Student: The target is osmotically inducible protein OsmC from Chloroflexota, or possibly one domain of it. The site is a mostly helical surface that mixes charged and hydrophobic side chains.

The target sequence: MHAPADANGGTPMDYLLAGVAGCTAIDVIGILQKKRQNVVGLEVQIHGTQAETAPNVFTKAHITYIVRGENISPAAVEQAIELSETKYCSASIMFQRSGTQVTTEYRIEETAPAGAAL

The starting antibody Fv: VH: EVQLVESGGGLVQPGGSLKLSCAASGFNISDDYMNWVRQAPGKGLEWVARIFAFRGIVDTYYADSVKDRFTISRDDSKNTAYLQMNNLKTEDTAVYYCAREPFASRPNYFYWGQGTLVTVSS VL: QTVVTQEPSLTVSPGGTVTLTCGSSTGAVTESHDVNWVQQKPGQAPRGLIGSTSHRISGTPARFSGSLLGGKAALTLSGVQPEDEAEYYCLLAVKLLLVFGGGTKLTVL

Predicted structure:
């Protein structure tokens, strides 16, 4: 998990987003490991949009999953994300129930296998 | 060797109930999805219900045709899955198959039992 | 609700080649649908042939191959044998649910 911070640290609203990212990262990595996916890394990025009027609650959150590994199945990743967002990630579900529109996307970055003989 | 043995089928009147069992061997049902699939006489396969558990949370999924009438469950200590069927209708008449769906997605494919017949008739 | 569509019936001569297709009402079929192909002979339980779009299950003859073709899943039989006469179902994963196609009755004449 990577939580962004500026030179002066994050705002309290930034820490709420980091909590969502951390929660779903734990679910997704755990599910992918149970699916026997050869994952070597997971990065979760999150961007939140706040209402323009006070109290400036989150109205949208977009989560990007970057899965690094060897021979990673797109189906496995999509299932892991769906399970996290609908069943296991309390933080994201709490956002969704509050009215925040949560959207997701992912990409898979294949790691190269050890060098092949000529 | 993976084996799935269904039992509990039989004749029941409309409005009645039955509970099907699927005894599994050769794998732990706690590691996988377990499914019920049915086939009405002369018809195709229809997925009915699916169960999985992870981190102490049990997830169940149902086809719309059986939602709120059927309940899928499992007992990991007995390595057995169940299908509780309530308020049965004549259209529920079918052979009911238990099917293992490996949670690991490489390759993802189904292992099938032999089926048990449920007949809902007056 | 997603509808999965297959040809109701196809006929092929022994030794011929036939392709069965499997389409989704909601759009193109992709690797994310985790397509399975299942064979069922009369009076028998279903038998898995292909999982994860193209992976043969242990014991599936090499004449069976799975693929994605033109926005549909495809099962191609090359060098069809009389014992391949059966019903063939595709199965898609859609939003944590599973959906069977209506099945294709393959006749070998």
């Amino acid at each position: 998990m990577h939580a962004p911070a500026d030179a002066n640290g994050g705002t309290p609203m930034d820490y709420l987003l980091a909590g969502v990212a951390g929660c779903t990262a734990i679910d997704v990595i755990g599910i992918l490991q149970k699916k026997r996916q050869n994952v070597v890394g997971l990065e979760v990025q999150i961007h939140g949009t706040q209402a323009e009027t006070a109290p400036n609650v989150f109205t949208k959150a977009h989560i990007t999953y970057i899965v690094r590994g060897e021979n990673i199945s797109p189906a496995a990743v999509e299932q892991a994300i769906e399970l996290s967002e609908t069943k296991y990630c309390s933080a994201s579900i709490m956002f969704q129930r509050s009215g925040t529109q949560v959207t997701t996307e992912y990409r898979i970055e294949e790691t190269a296998p050890a060098g092949a003989a000529l | 060797e993976v084996q799935l043995v269904e039992s509990g089928g039989g004749l029941v009147q409309p409005g009645g109930s039955l509970k099907l069992s699927c005894a599994a061997s050769g794998f732990n049902i706690s590691d996988d999805y377990m499914n019920w699939v049915r086939q009405a006489p002369g018809k195709g396969l229809e997925w009915v219900a699916r169960i999985f558990a992870f981190r102490g949370i049990v997830d169940t999924y149902y086809a719309d045709s059986v939602k709120d009438r059927f309940t899928i469950s499992r007992d990991d200590s007995k390595n057995t899955a169940y299908l509780q069927m309530n308020n049965l209708k004549t259209e529920d008449t079918a052979v009911y198959y238990c099917a293992r769906e490996p949670f690991a997605s490489r390759p993802n494919y189904f292992y099938w039992g032999q089926g048990t017949l449920v007949t809902v008739s007056s | 609700q997603t509808v999965v569509t297959q040809e109701p019936s196809l006929t092929v001569s022994p030794g011929g080649t036939v392709t069965l297709t499997c389409g989704s009402s909601t759009g193109a079929v992709t690797e994310s649908h985790d397509v399975n192909w299942v064979q069922q002979k009369p009076g028998q339980a279903p038998r898995g042939l292909i999982g994860s779009t193209s992976h043969r299950i242990s014991g599936t003859p090499a004449r069976f191959s799975g693929s994605l073709l033109g926005g549909k899943a495809a099962l191609t039989l090359s060098g069809v044998q009389p014992e391949d006469e059966a019903e063939y179902y595709c199965l898609l994963a859609v939003k944590l649910l599973l959906v069977f196609g209506g099945g294709t009755k393959l006749t070998v004449l």

Tutor: Every structure and binding effect here comes from computation rather than measurement. Numbering is sequential along each chain. H: and L: mark the antibody's heavy and light chains, and target residues have no prefix. Each mutant is compared with the template, the best design so far.

Student: H:Asp31 forms a salt bridge with Lys34, and H:Phe103 lies against Ile31, Lys34, Lys35 and Leu83. What happens to binding in H:D31E/H:F103Y?

Tutor: It is predicted to go down. No reliable pose emerges, so neither the longer acid nor the added hydroxyl can be singled out.

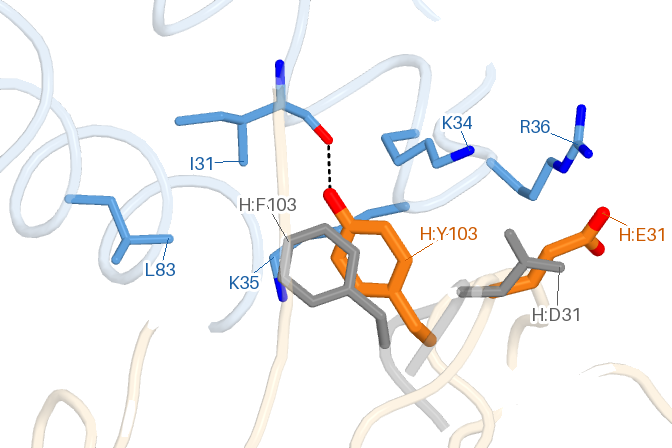
H:D31E/H:F103Y near Ile31, Lys34, Lys35 and Leu83, with old side chains gray, new ones orange and target residues blue. In every panel, a dashed line is a polar contact in that particular model; only those that persist from model to model count as bonds in the text.

Student: H:Phe52 touches Lys34, and L:Leu96 touches Glu82 and Leu83. Does H:F52Y/L:L96F still hold on as well?

Tutor: No, it is expected to hold less well. Both side chains grow and may crowd the interface, but their placement is uncertain.

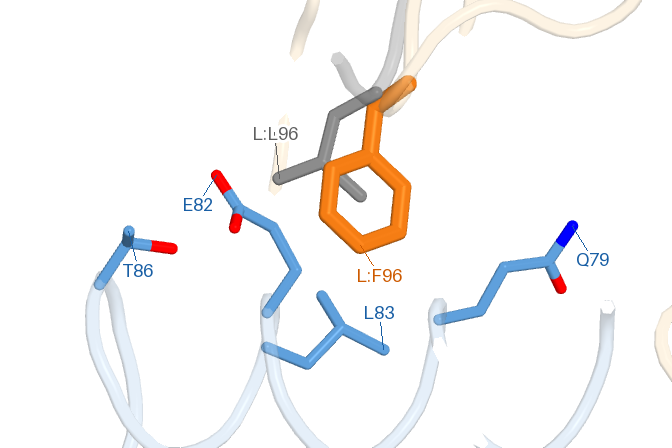
L:L96F near Gln79, Glu82 and Leu83.

Student: H:F52S/H:R55N replaces that same phenylalanine and an arginine bonded to Asp27 and the Ile26 backbone. Is it a stronger binder or a weaker one?

Tutor: A weaker one, by prediction. Losing the ring or the positive charge could matter, though there is no dependable structure to check.

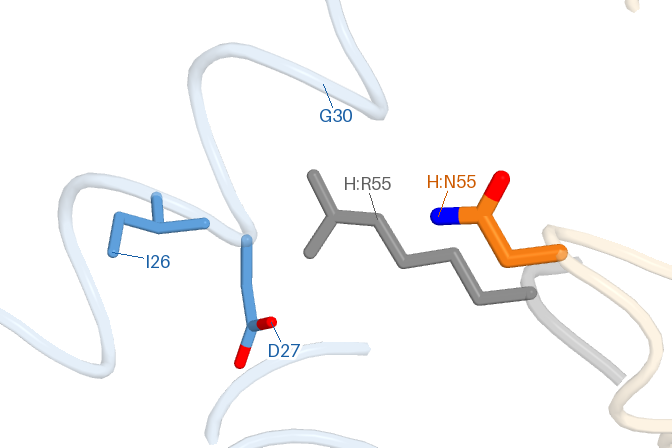
H:R55N near Ile26, Asp27 and Gly30.

Student: L:Ser32 hydrogen-bonds to Glu78, while L:Ala93 has no consistent contact. Is L:S32A/L:A93S a poorer binder?

Tutor: No, it is predicted to be better and becomes the template. L:Ala32 rests against Pro74 and Glu78, and both L:Ser93 and the unchanged H:Tyr33 gain hydrogen bonds to Gln79. Engaging that amide may outweigh the lost bond.

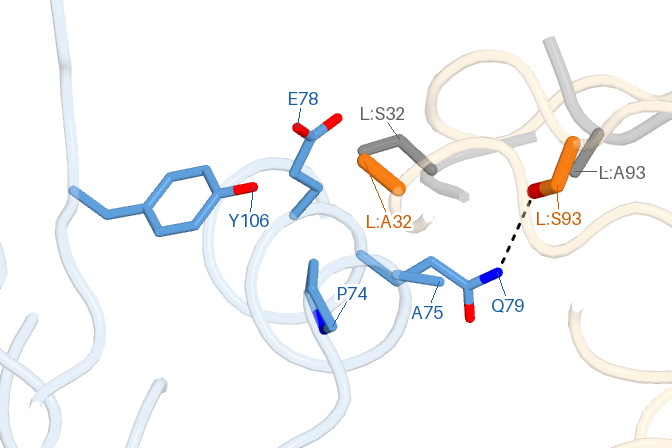
L:S32A/L:A93S near Pro74, Glu78 and Gln79.

Student: H:Asp59 touches Lys87 and hydrogen-bonds to Tyr88, H:Ala104 touches Lys35 and Arg36, and L:Asp34 touches Ala75. Would H:D59V/H:A104Y/L:D34E make binding worse or better?

Tutor: Neither, as modelled, so the template stays. Valine and tyrosine keep their neighbours, but the Tyr88 bond goes, as does L:Glu31's contact with Pro74. New hydrogen bonds from L:Glu34 to Gln79 and H:Arg106 to Asn71 may compensate.

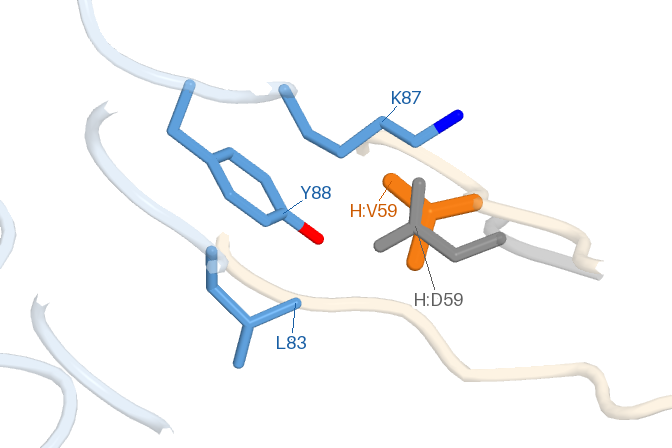
H:D59V near Leu83, Lys87 and Tyr88.

Student: H:Phe54 covers Gly30, Ile31, Lys34 and Tyr88, and H:Phe103 covers Ile31, Lys34 and Lys35. Might H:F54L/H:F103V bind more poorly?

Tutor: Yes, far poorer binding is expected, with no trustworthy pose. Smaller aliphatic groups may fail to cover this helical face as the flat rings do.

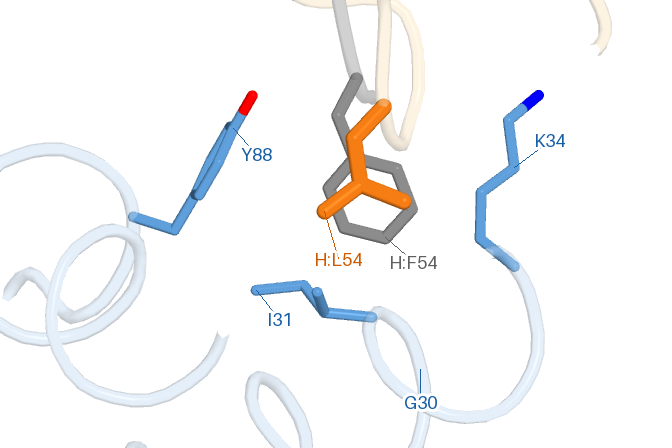
H:F54L near Gly30, Ile31, Lys34 and Tyr88.

Student: L:Ile57 makes no lasting contact, and L:Ser93 bonds to Gln79. What happens with L:I57V/L:S93D?

Tutor: Predicted binding falls sharply, and the pose is unresolved. An added acid may be unwelcome near a helix bearing Glu78 and Glu82, though the mutations aren't separated.

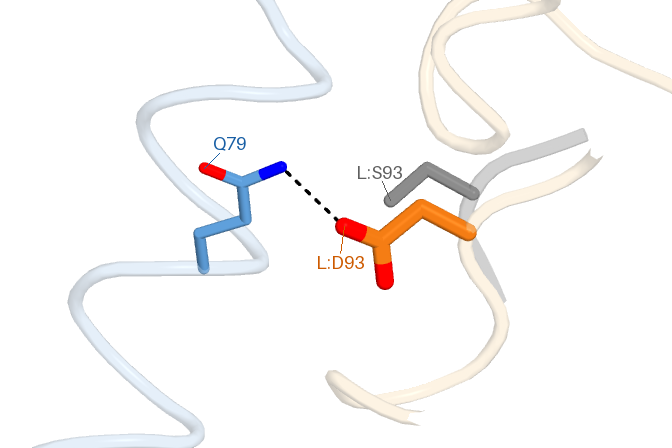
L:S93D near Gln79.

Student: H:Tyr33 bonds to Gln79, H:Ala53 grazes Lys34 and Tyr88, and L:Leu96 rests on Gln79, Glu82 and Leu83. Does H:Y33R/H:A53G/L:L96M hold on as well as before?

Tutor: No, it is computed to hold far less well. Arginine might repel the target's lysines, or glycine might loosen CDR-H2, but no reliable contacts are available to decide.

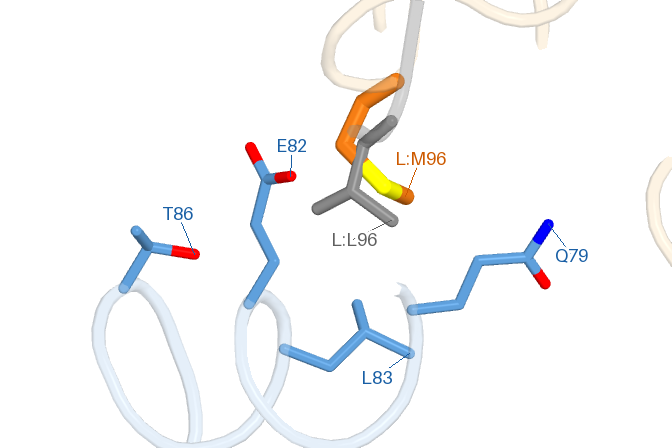
L:L96M near Gln79, Glu82 and Leu83.

Student: H:Arg55 pairs with Asp27, and L:Glu31 touches Pro74. Is H:R55K/L:E31R stronger or weaker?

Tutor: Weaker, in the prediction. L:Arg31 still touches Pro74, but H:Lys55 hardly reaches Asp27. This suggests that arginine's reach and forked tip matter at H:55, though the light-chain charge reversal could contribute.

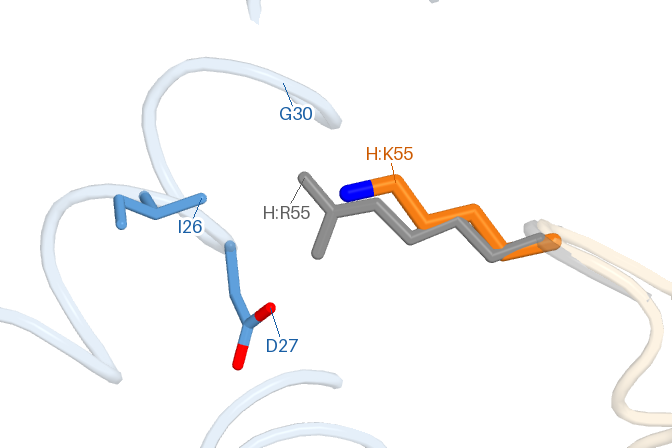
H:R55K near Ile26, Asp27 and Gly30.

Student: H:Y33M/H:A104D changes the tyrosine bonded to Gln79 and the alanine against Lys35 and Arg36. Is this a poorer binder?

Tutor: No, predicted binding improves, making this the template. H:Asp104, in CDR-H3, forms a salt bridge with Arg36, and L:Lys95 gains one with Glu82. H:Met33 only brushes Lys35, H:Phe52 shifts from Lys34 to Leu83, and L:Ala32 leaves Glu78. The two charge pairs plausibly outweigh the lost Gln79 bond.

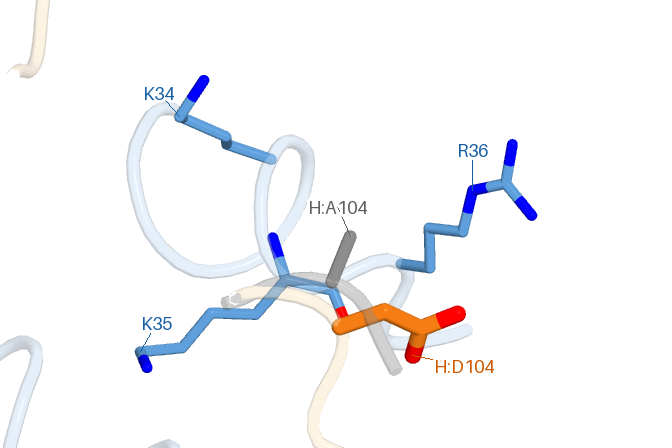
H:A104D near Lys34, Lys35 and Arg36.

Student: H:Asn28 and H:Pro107 have no regular contacts, and L:Glu31 touches Pro74. Would H:N28T/H:P107V/L:E31D bind worse or better?

Tutor: Better, as computed, and it becomes the template. The mutated positions gain no contacts that explain this. Elsewhere, H:Asp31's backbone now bonds to Lys34, and H:Arg106 to the Arg36 backbone, so the loops may have settled differently.

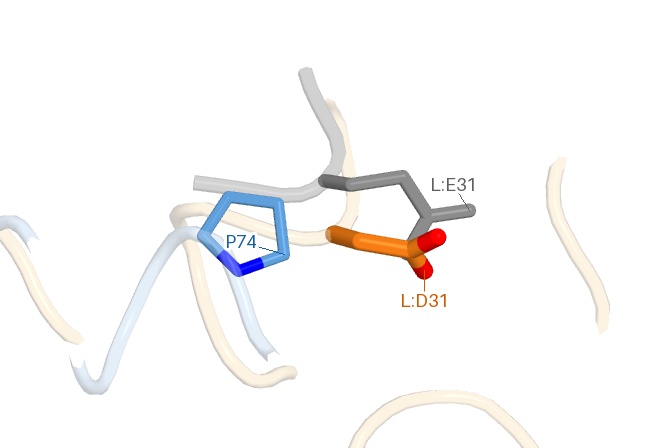
L:E31D near Pro74.

Student: H:Phe52 sits on Leu83, and H:Ser105 skims Lys34, Lys35 and Arg36. What happens with H:F52Y/H:S105D?

Tutor: Modelled binding drops a long way. H:Tyr52 keeps Leu83, and H:Asp105 gains hydrogen bonds with Lys35, Ser73 and Ala76. However, the Arg36 salt bridge and H:Asp31's backbone bond disappear, so the new contacts may come at the cost of better ones.

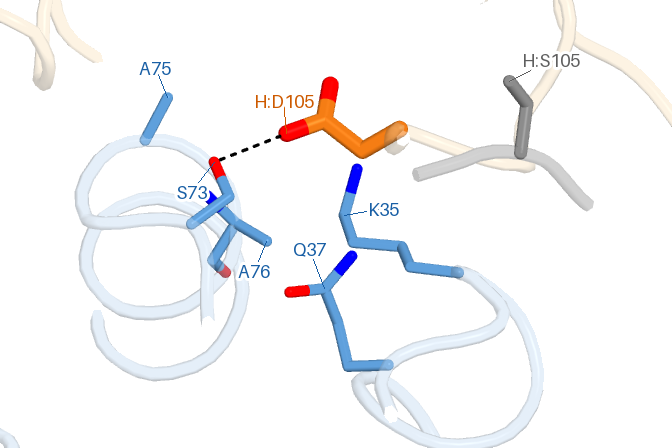
H:S105D near Lys35, Ser73 and Ala76, with the old binder laid onto the new pose.

Student: H:Asp31 has that backbone bond to Lys34, while H:Asp104 touches Lys34 and pairs with Arg36. Does H:D31P/H:D104S hold on as well?

Tutor: No, its predicted hold is far weaker. Both new residues make only glancing contact, H:Phe52 leaves Leu83, and L:Lys95 loses its bonds to Gln79 and Glu82. Proline restricts the backbone and serine lacks a charge, so either could be responsible.

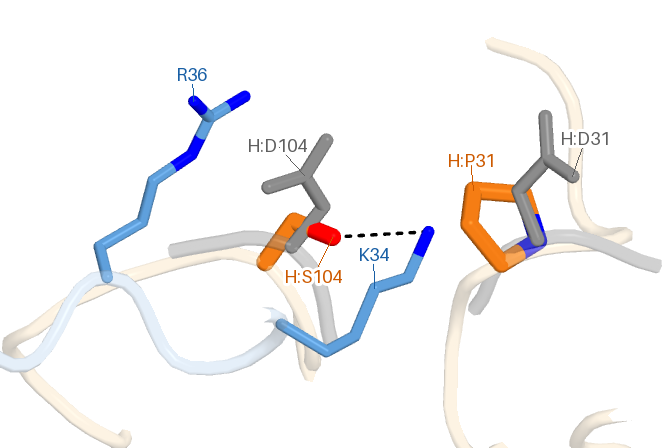
H:D31P/H:D104S near Lys34 and Arg36.

Student: H:Met33 brushes Lys35, and L:Ser93 now scarcely meets Gln79. Is H:M33Y/L:S93A, which restores both starting residues, stronger or weaker?

Tutor: It is modelled as weaker. H:Tyr33 regains its Gln79 bond, but L:Lys95 loses its bonds to Gln79 and Glu82. Tyrosine may favor an arrangement that excludes those bonds, though losing the serine could also matter.

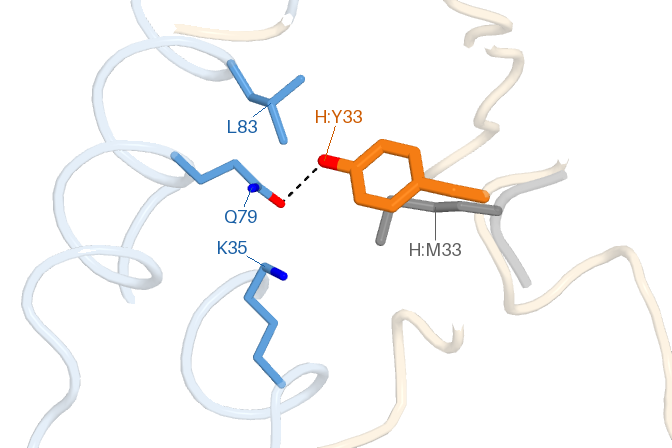
H:M33Y near Lys35, Gln79 and Leu83.

Student: H:D104L/L:S93A changes Arg36's partner and that serine near Gln79. Is it a poorer binder?

Tutor: Yes, far poorer by prediction. Leucine still touches Lys34 and alanine grazes Gln79, but the bridges to Arg36 and Glu82 are gone. Leucine roughly resembles aspartate in shape, which hints that charge is what counts at H:104.

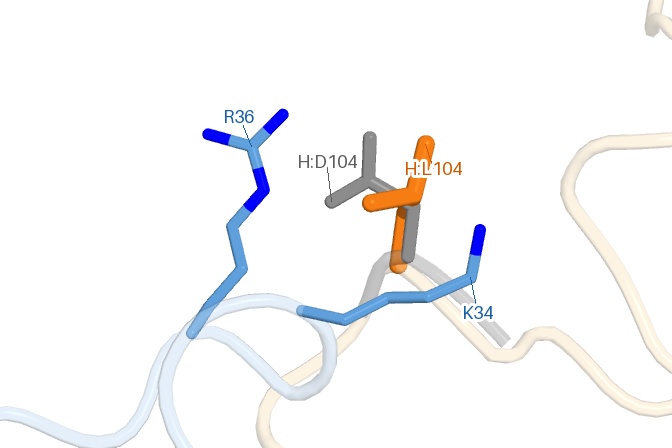
H:D104L near Lys34 and Arg36.

Student: H:Phe103 lies along Lys34 and Lys35, and H:Ser105 skims those and Arg36. Would H:F103Q/H:S105Q be worse or better?

Tutor: Much worse, in computed binding. H:Gln103 hydrogen-bonds to Lys35 and H:Gln105 stays marginal, while the same two salt bridges vanish. The ring may help position CDR-H3 by resting on the lysines' hydrocarbon stems.

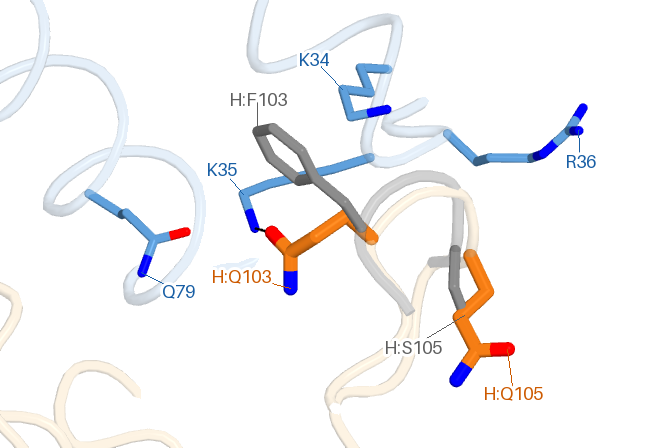
H:F103Q/H:S105Q near Lys34, Lys35 and Arg36.

Student: H:Asp59 touches Lys87 and bonds to Tyr88, and H:Arg106 bonds to the backbones of Arg36, Glu70 and Asn71. Might H:D59F/H:R106L bind more poorly?

Tutor: Yes, far poorer binding is expected, and the pose is uncertain. Neither new side chain can make those bonds. H:Asp59 was replaced without net loss in an earlier mutant, which tentatively points to the arginine, though phenylalanine's bulk may also hurt.

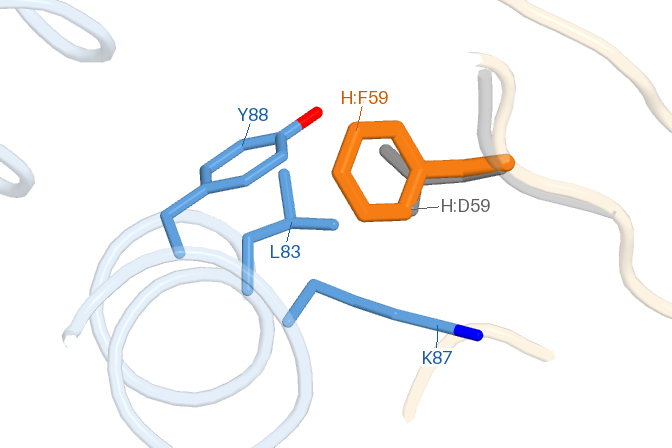
H:D59F near Leu83, Lys87 and Tyr88, with the mutant laid onto the template's pose.

Student: Which design is best overall?

Tutor: The one carrying H:N28T/H:Y33M/H:A104D/H:P107V/L:E31D/L:S32A/L:A93S. It is predicted to bind far better than the starting antibody, with moderate confidence in its modelled interface.

Its sequence: VH: EVQLVESGGGLVQPGGSLKLSCAASGFTISDDMMNWVRQAPGKGLEWVARIFAFRGIVDTYYADSVKDRFTISRDDSKNTAYLQMNNLKTEDTAVYYCAREPFDSRVNYFYWGQGTLVTVSS VL: QTVVTQEPSLTVSPGGTVTLTCGSSTGAVTDAHDVNWVQQKPGQAPRGLIGSTSHRISGTPARFSGSLLGGKAALTLSGVQPEDEAEYYCLLSVKLLLVFGGGTKLTVL

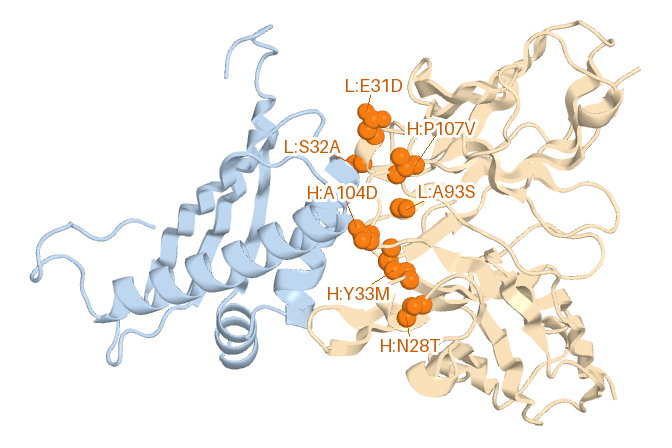
The whole final complex, with the target pale blue, the binder pale orange and side chains that differ from the start as orange spheres.

Student: What does this target want from a binder?

Tutor: The predictions favor hydrophobic packing surrounded by matched charges, although the mutations come in groups, so individual roles are inferred. Aromatic rings suit H:54, over Gly30, Ile31, Lys34 and Tyr88, and H:103, along Lys34 and Lys35. H:Phe52 and L:Leu96 cover Leu83.

Around them, the favored pairs are H:Asp104 with Arg36, H:Arg55 with Asp27, and L:Lys95 with Glu82, while H:Arg106 donates hydrogen bonds to loop backbone. Small residues at L:32 and L:93, alanine and serine respectively, suit the stretch from Pro74 to Gln79.

The predictions argue against shrinking the rings or making them polar, removing the charge at H:104, and adding acids at L:93 or H:105. They also disfavor gaining a hydrogen bond at the expense of the salt bridges to Arg36 or Glu82.